Researcher: The target is CsgB, the minor curli subunit of Escherichia coli: ADRNRSHWSTSKTPSYTKSVSWQHHQSSFNQAAIIGQAGTNNSAQLRQGGSKLLAVVAQEGSSNRAKIDQTGDYNLAYIDQAGSANDASISQGAYGNTAMIIQKDSGNKANITQYGTQKTAIVVQRQSQMAIRVTQR

The starting nanobody is: DVQLVESGGGLVQPGGSLRLSCAASESSFSIFPMAWYRQGPGEQRELVAVITSRGIAYYADSVKGRFTISRDNAKNMVYLLMSNLRPEDTAVYYCNRGFNGPWGQGTQVTVSS

Modeller: All structures and binding effects here are predicted by computer, not measured in a laboratory.

Researcher: Numbering sequentially, the first variant changes the binder's F to P at position 32, T to I at 52, R to G at 97 and F to L at 99. F32 contacts target M100 and I122, T52 meets Y78, R97 grazes L54 and L76, and F99 covers K52, L53 and L54. Is binding better or worse?

Modeller: Worse, as predicted. L99 keeps those partners, but P32 loses target I122, and the binder shifts, breaking its S53 backbone hydrogen bond to target Y78. No single substitution can be blamed.

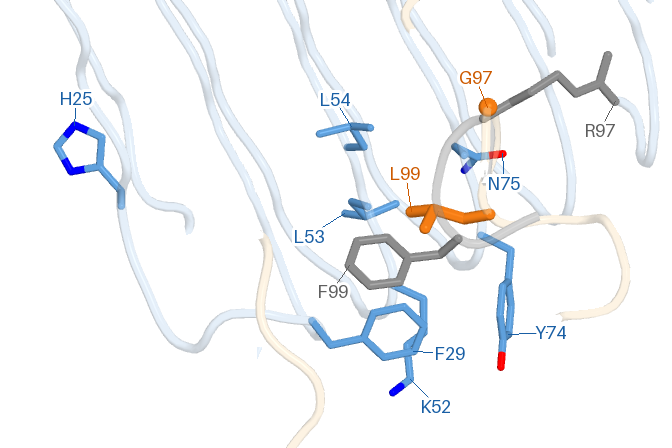
Binder F to L at 99 and R to G at 97 near target K52, L53 and L54, with old side chains gray, new ones orange and target residues blue. These views use one predicted model apiece and draw its polar contacts as dashes; the text goes by what most predictions agree on, which may be fewer bonds.

Researcher: Back on the starting design, what about R to V at position 54 and G to S at 98? R54 forms salt bridges with target E60 and D80; G98 skims L54.

Modeller: Far worse, the prediction says. The binder moves, and V54 only brushes target E60. Losing the positive charge beside two carboxylates is the likely cost.

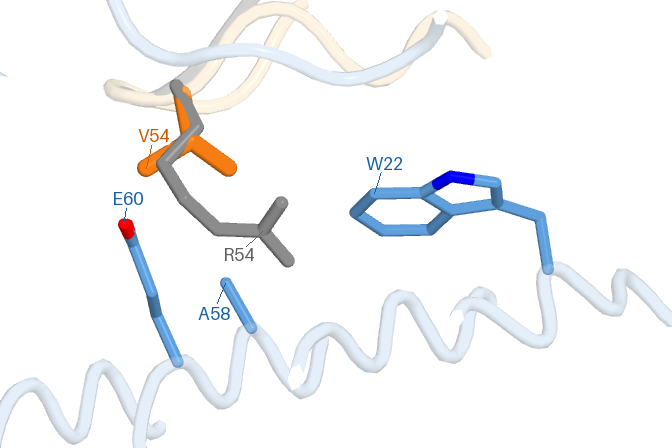
R to V at 54 near target E60, with the old binder overlaid on the new pose.

Researcher: Take I to T at position 31, R to Y at 54, Y to V at 58 and F to Y at 99. I31 touches target M100, Y58 spans V20, W22, I34 and G36, and R54 and F99 sit as before. Your estimate?

Modeller: Binding weakens greatly, by this estimate. In a shifted pose, T31 hydrogen-bonds to target R126 and Y99 moves to Y74 and L76. That apparently cannot offset losing the salt bridges and all of position 58's partners except I34.

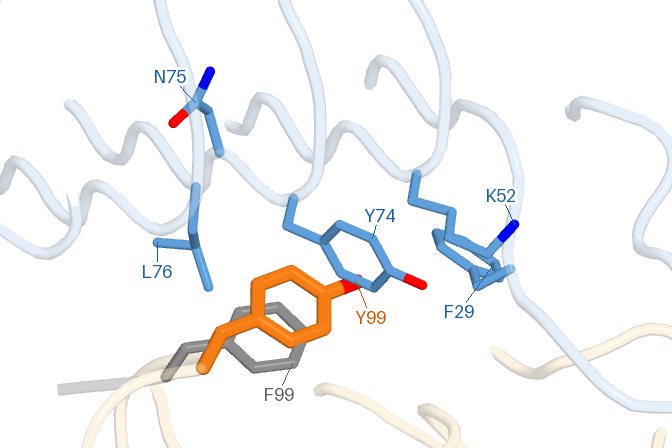
F to Y at 99 near target Y74 and L76, with the old binder overlaid on the new pose.

Researcher: Tell me how Y to V at position 58 fares with Y to H at 59. Y58 covers that largely hydrophobic patch, while Y59 grazes target W22.

Modeller: Predicted binding is far worse. H59 still grazes W22, V58 loses target G36, and binder N100 stops packing against target Y74. Valine probably covers the strand surface less fully than a flat ring.

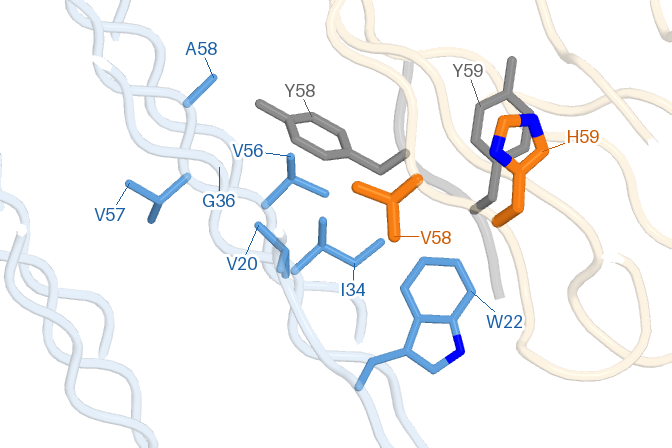
Y to V at 58 and Y to H at 59 near target V20, W22, I34 and G36.

Researcher: Would it bind better or worse after R to Y at position 97 and N to W at 100? R97 skims target L54 and L76; N100 packs against Y74 and hydrogen-bonds to its backbone.

Modeller: Worse, in the model. The pose changes, Y97 finds no steady partner and W100 merely brushes target N30 and K52. The lost hydrogen bond may contribute.

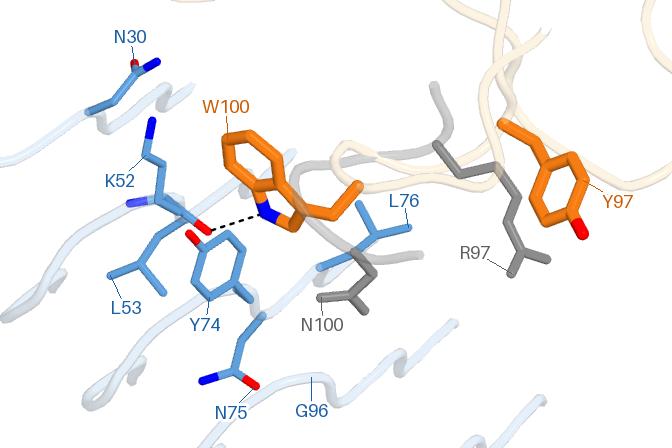
N to W at 100 and R to Y at 97 near target N30, K52 and Y74.

Researcher: Consider I to P at position 31, F to H at 32, R to D at 54 and F to L at 99. The originals contact target M100, I122, the acidic pair and K52 through L54. Does binding strengthen or weaken?

Modeller: It weakens greatly, by this estimate. No reliable complex emerges, so contacts cannot explain it, though aspartate would plausibly repel target E60 and D80.

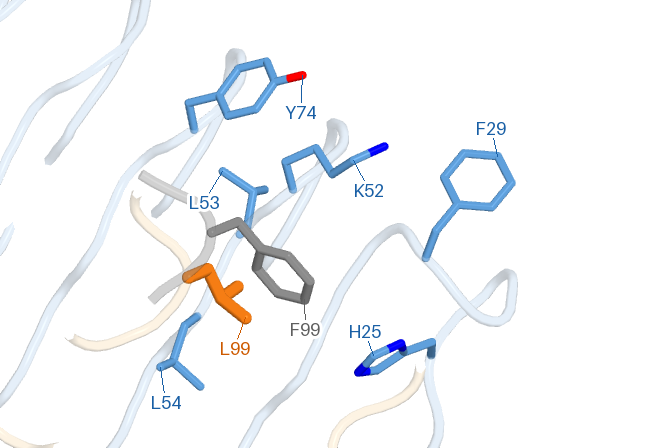
F to L at 99 near target K52, L53 and L54, with the variant overlaid on the earlier pose.

Researcher: Where do I to V at position 31, which touches target M100, and Y to G at 58, over the I34 patch, leave binding?

Modeller: Predicted to be worse. V31 keeps target M100 and adds I102, but G58 only grazes W8. Removing the ring's hydrophobic cover seems the likelier cause.

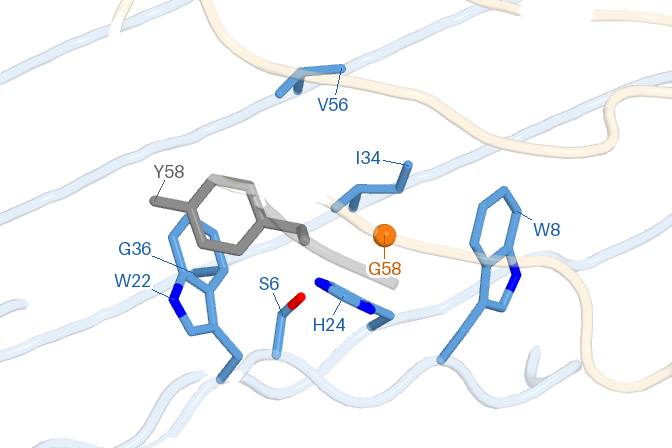
Y to G at 58 near target W8, W22 and I34.

Researcher: And after S to L at position 53 and Y to E at 59? S53 hydrogen-bonds to target Y78 through both backbone and side chain; Y59 skims W22.

Modeller: Worse, computationally. E59 has no steady contact. L53 keeps the backbone bond and packs against target Y78 and I102, which perhaps fails to repay losing the hydroxyl's bond.

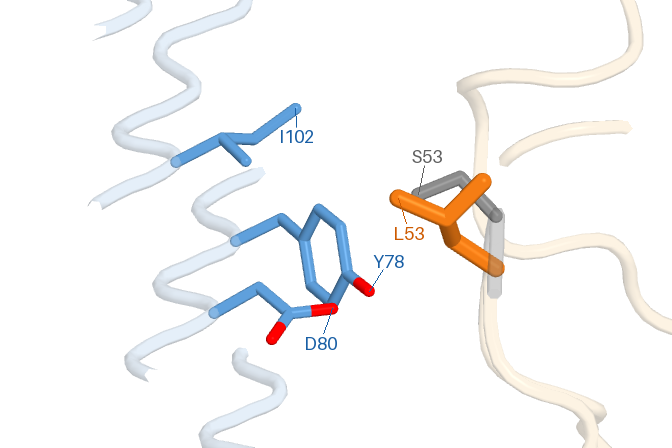
S to L at 53 near target Y78, D80 and I102.

Researcher: Could you estimate V to S at position 50, S to G at 53, R to M at 54 and Y to S at 58? V50 touches target I34; the others hold Y78, the acidic pair and the hydrophobic patch.

Modeller: Predicted binding weakens greatly, and the binder cannot be placed with confidence. Presumably too much of CDR2's polar and hydrophobic grip goes at once.

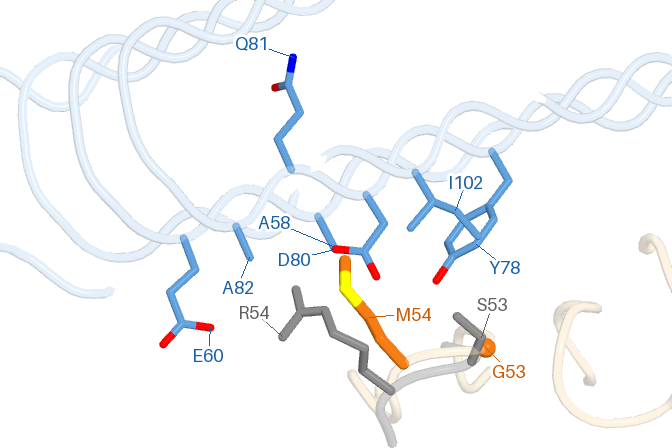
R to M at 54 and S to G at 53 near target E60, Y78 and D80, with the variant overlaid on the earlier pose.

Researcher: Tell me about F to Y at position 32, against target M100 and I122, with Y to F at 58, over V20, W22, I34 and G36.

Modeller: Predicted binding is better, making this the best design so far. Y32 keeps target M100, while F58 lies on W8, I34, I35 and G36. Without its hydroxyl, that ring may settle more comfortably on nonpolar surface, although either substitution could be responsible.

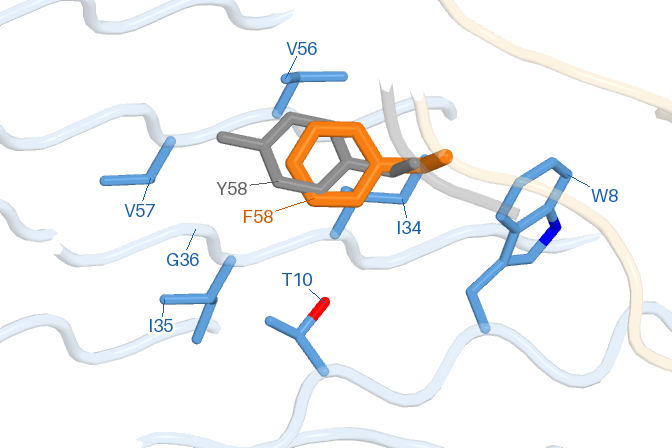
Y to F at 58 near target W8, I34, I35 and G36.

Researcher: On that design, would F to E at position 99 and N to R at 100 help or hurt? F99 now contacts target N30, K52, L53 and L54; N100 grazes Y74 and G96.

Modeller: They help, in the model, and both carry forward. E99 packs against target K52 and Y74, without a salt bridge. R100 hydrogen-bonds to the target's G96 backbone and packs against G96 and Q118, so arginine's reach may explain the gain.

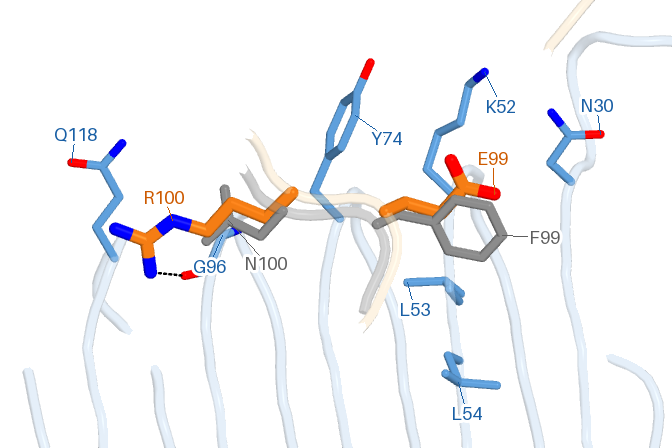
F to E at 99 and N to R at 100 near target K52, Y74, G96 and Q118.

Researcher: What is your estimate for Y to W at position 32 and R to K at 54? Y32 rests on target M100 and I122; R54 bridges E60 and D80.

Modeller: Binding weakens greatly, by this estimate, with no dependable pose to explain why. Lysine keeps the charge but may not span two carboxylates as arginine's guanidinium can; alternatively, tryptophan may be too bulky.

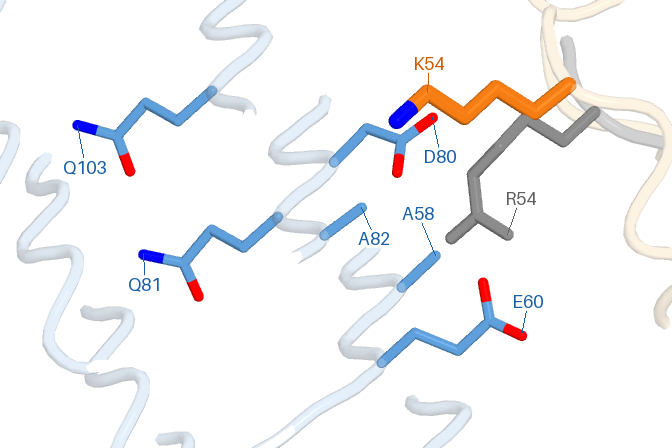
R to K at 54 near target E60 and D80.

Researcher: How does the best design so far take Y to G at position 32, over target M100 and I122, and R to P at 97, which skims L76?

Modeller: Predicted binding is far worse. G32 only brushes target Y78 and M100, and neighbouring binder I31 loses M100 too. That probably uncovers hydrophobic surface, while proline, still marginal to the interface, might strain CDR3.

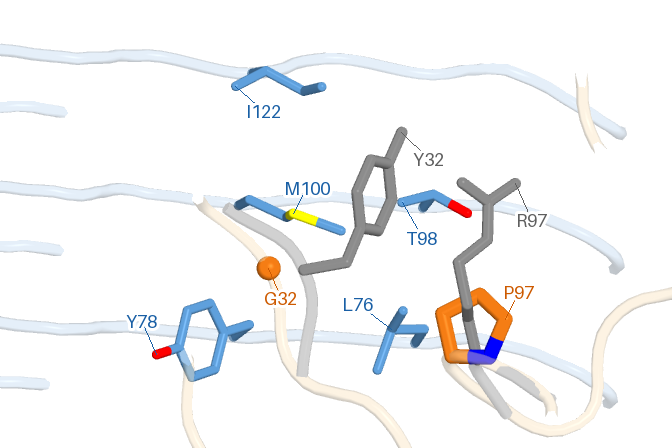
Y to G at 32 and R to P at 97 near target L76, Y78, M100 and I122.

Researcher: Better or worse after F to N at position 58, on target I34, I35 and G36, and E to M at 99, against K52 and Y74?

Modeller: Far worse, as modelled. M99 reaches target F29 and K52 through L54, but the binder shifts and N58 keeps only I34. A small polar amide likely suits that patch poorly.

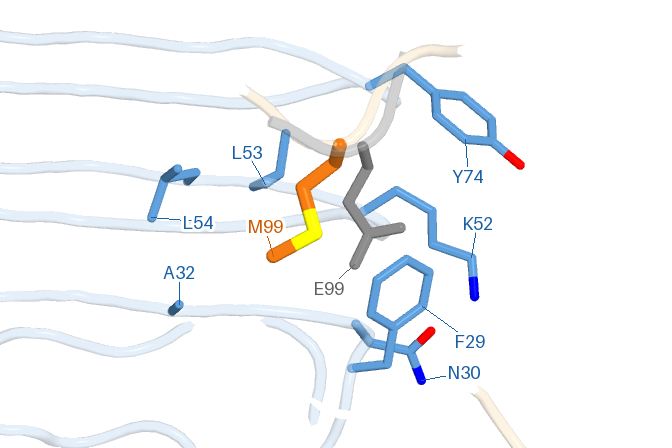
E to M at 99 near target F29, K52, L53 and L54.

Researcher: Please estimate F to L at position 29, I to L at 31, I to L at 56 and E to W at 99. Binder F29 and I56 lack steady contacts, I31 touches target M100, I102 and I122, and E99 meets K52 and Y74.

Modeller: Binding strengthens, by this estimate, so all four join the best design so far. L29 stays uninvolved and L31 retains only target I102, but L56 reaches Y16, and W99 covers N30, K52, L53 and Y74. The broad indole plausibly helps, though its share is not isolated.

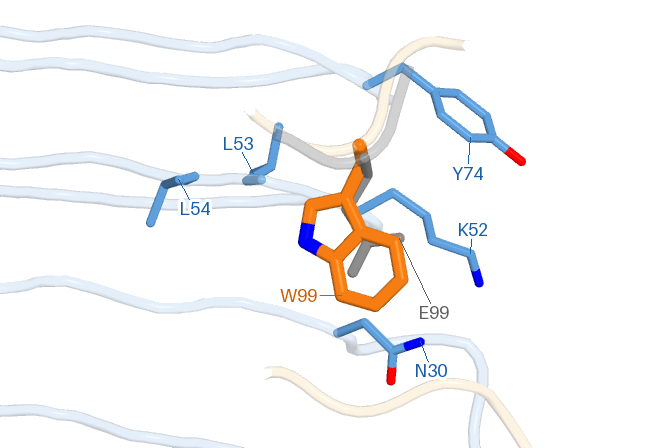
E to W at 99 near target N30, K52, L53 and Y74.

Researcher: Tell me where L to I at position 56, against target Y16, and Y to G at 59, grazing W22, leave binding.

Modeller: Predicted binding looks about equal, so neither is kept. I56 loses target Y16 and brushes A58, while G59 still skims W22. Neither the Y16 contact nor the ring at 59 appears essential.

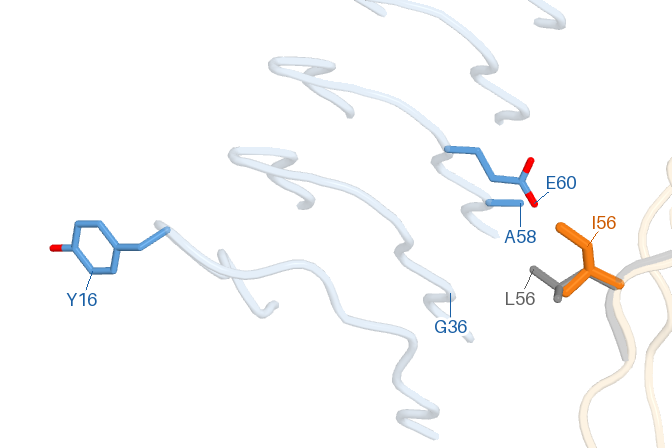
L to I at 56 near target Y16 and A58.

Researcher: Would it bind better or worse after S to T at position 53 and L to N at 56? S53 now hydrogen-bonds to target Y78 and D80; L56 touches Y16.

Modeller: Worse, in the prediction. T53 preserves those bonds, but N56 has no steady partner and binder F58 loses target K18. Since isoleucine seems tolerated at 56, polarity there may be the problem.

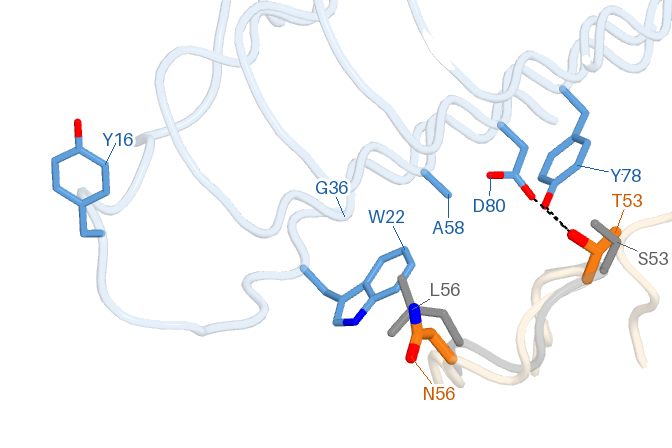
S to T at 53 and L to N at 56 near target Y16, Y78 and D80.

Researcher: Your estimate for F to G at position 58 and R to Q at 100? F58 covers target K18, V20 and I34 through G36; R100 holds G96 and Q118.

Modeller: Binding weakens, by this estimate. Q100 hydrogen-bonds to target T98 and the backbones of Y74, G96 and N97, but G58 scarcely reaches I34. Extra polar bonds apparently cannot replace the ring.

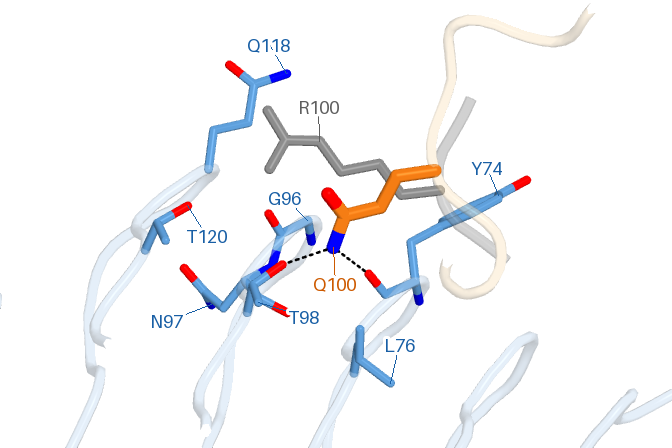
R to Q at 100 near target Y74, G96, N97 and T98.

Researcher: Which design is best overall?

Modeller: The one carrying L29, L31, Y32, L56, F58, W99 and R100. It has a confidently modelled interface and is predicted to bind far better than the start: DVQLVESGGGLVQPGGSLRLSCAASESSLSLYPMAWYRQGPGEQRELVAVITSRGLAFYADSVKGRFTISRDNAKNMVYLLMSNLRPEDTAVYYCNRGWRGPWGQGTQVTVSS

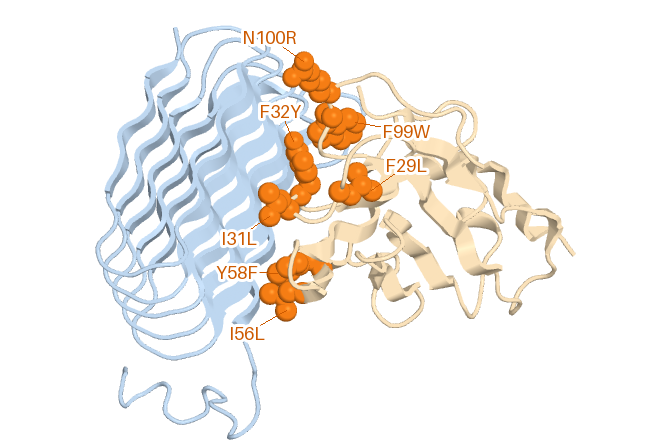
The final complex, with the target pale blue, the binder pale orange and side chains differing from the start as orange spheres.

Researcher: What does CsgB want from a binder?

Modeller: In CDR2, the predictions favor arginine at 54 between target E60 and D80, serine at 53 bonding to Y78 and D80, an aromatic ring at 58 over I34 through G36, and a branched hydrophobic residue at 56. In CDR1, they favor tyrosine or phenylalanine at 32 over target M100. In CDR3, they favor tryptophan at 99 against target K52 and Y74, and arginine at 100 reaching the G96 backbone.

They disfavor shrinking position 58 or replacing the binder's R54, even with lysine; variants altering R97 also fare worse despite its faint contacts. Because substitutions always come in groups, each preference remains an inference.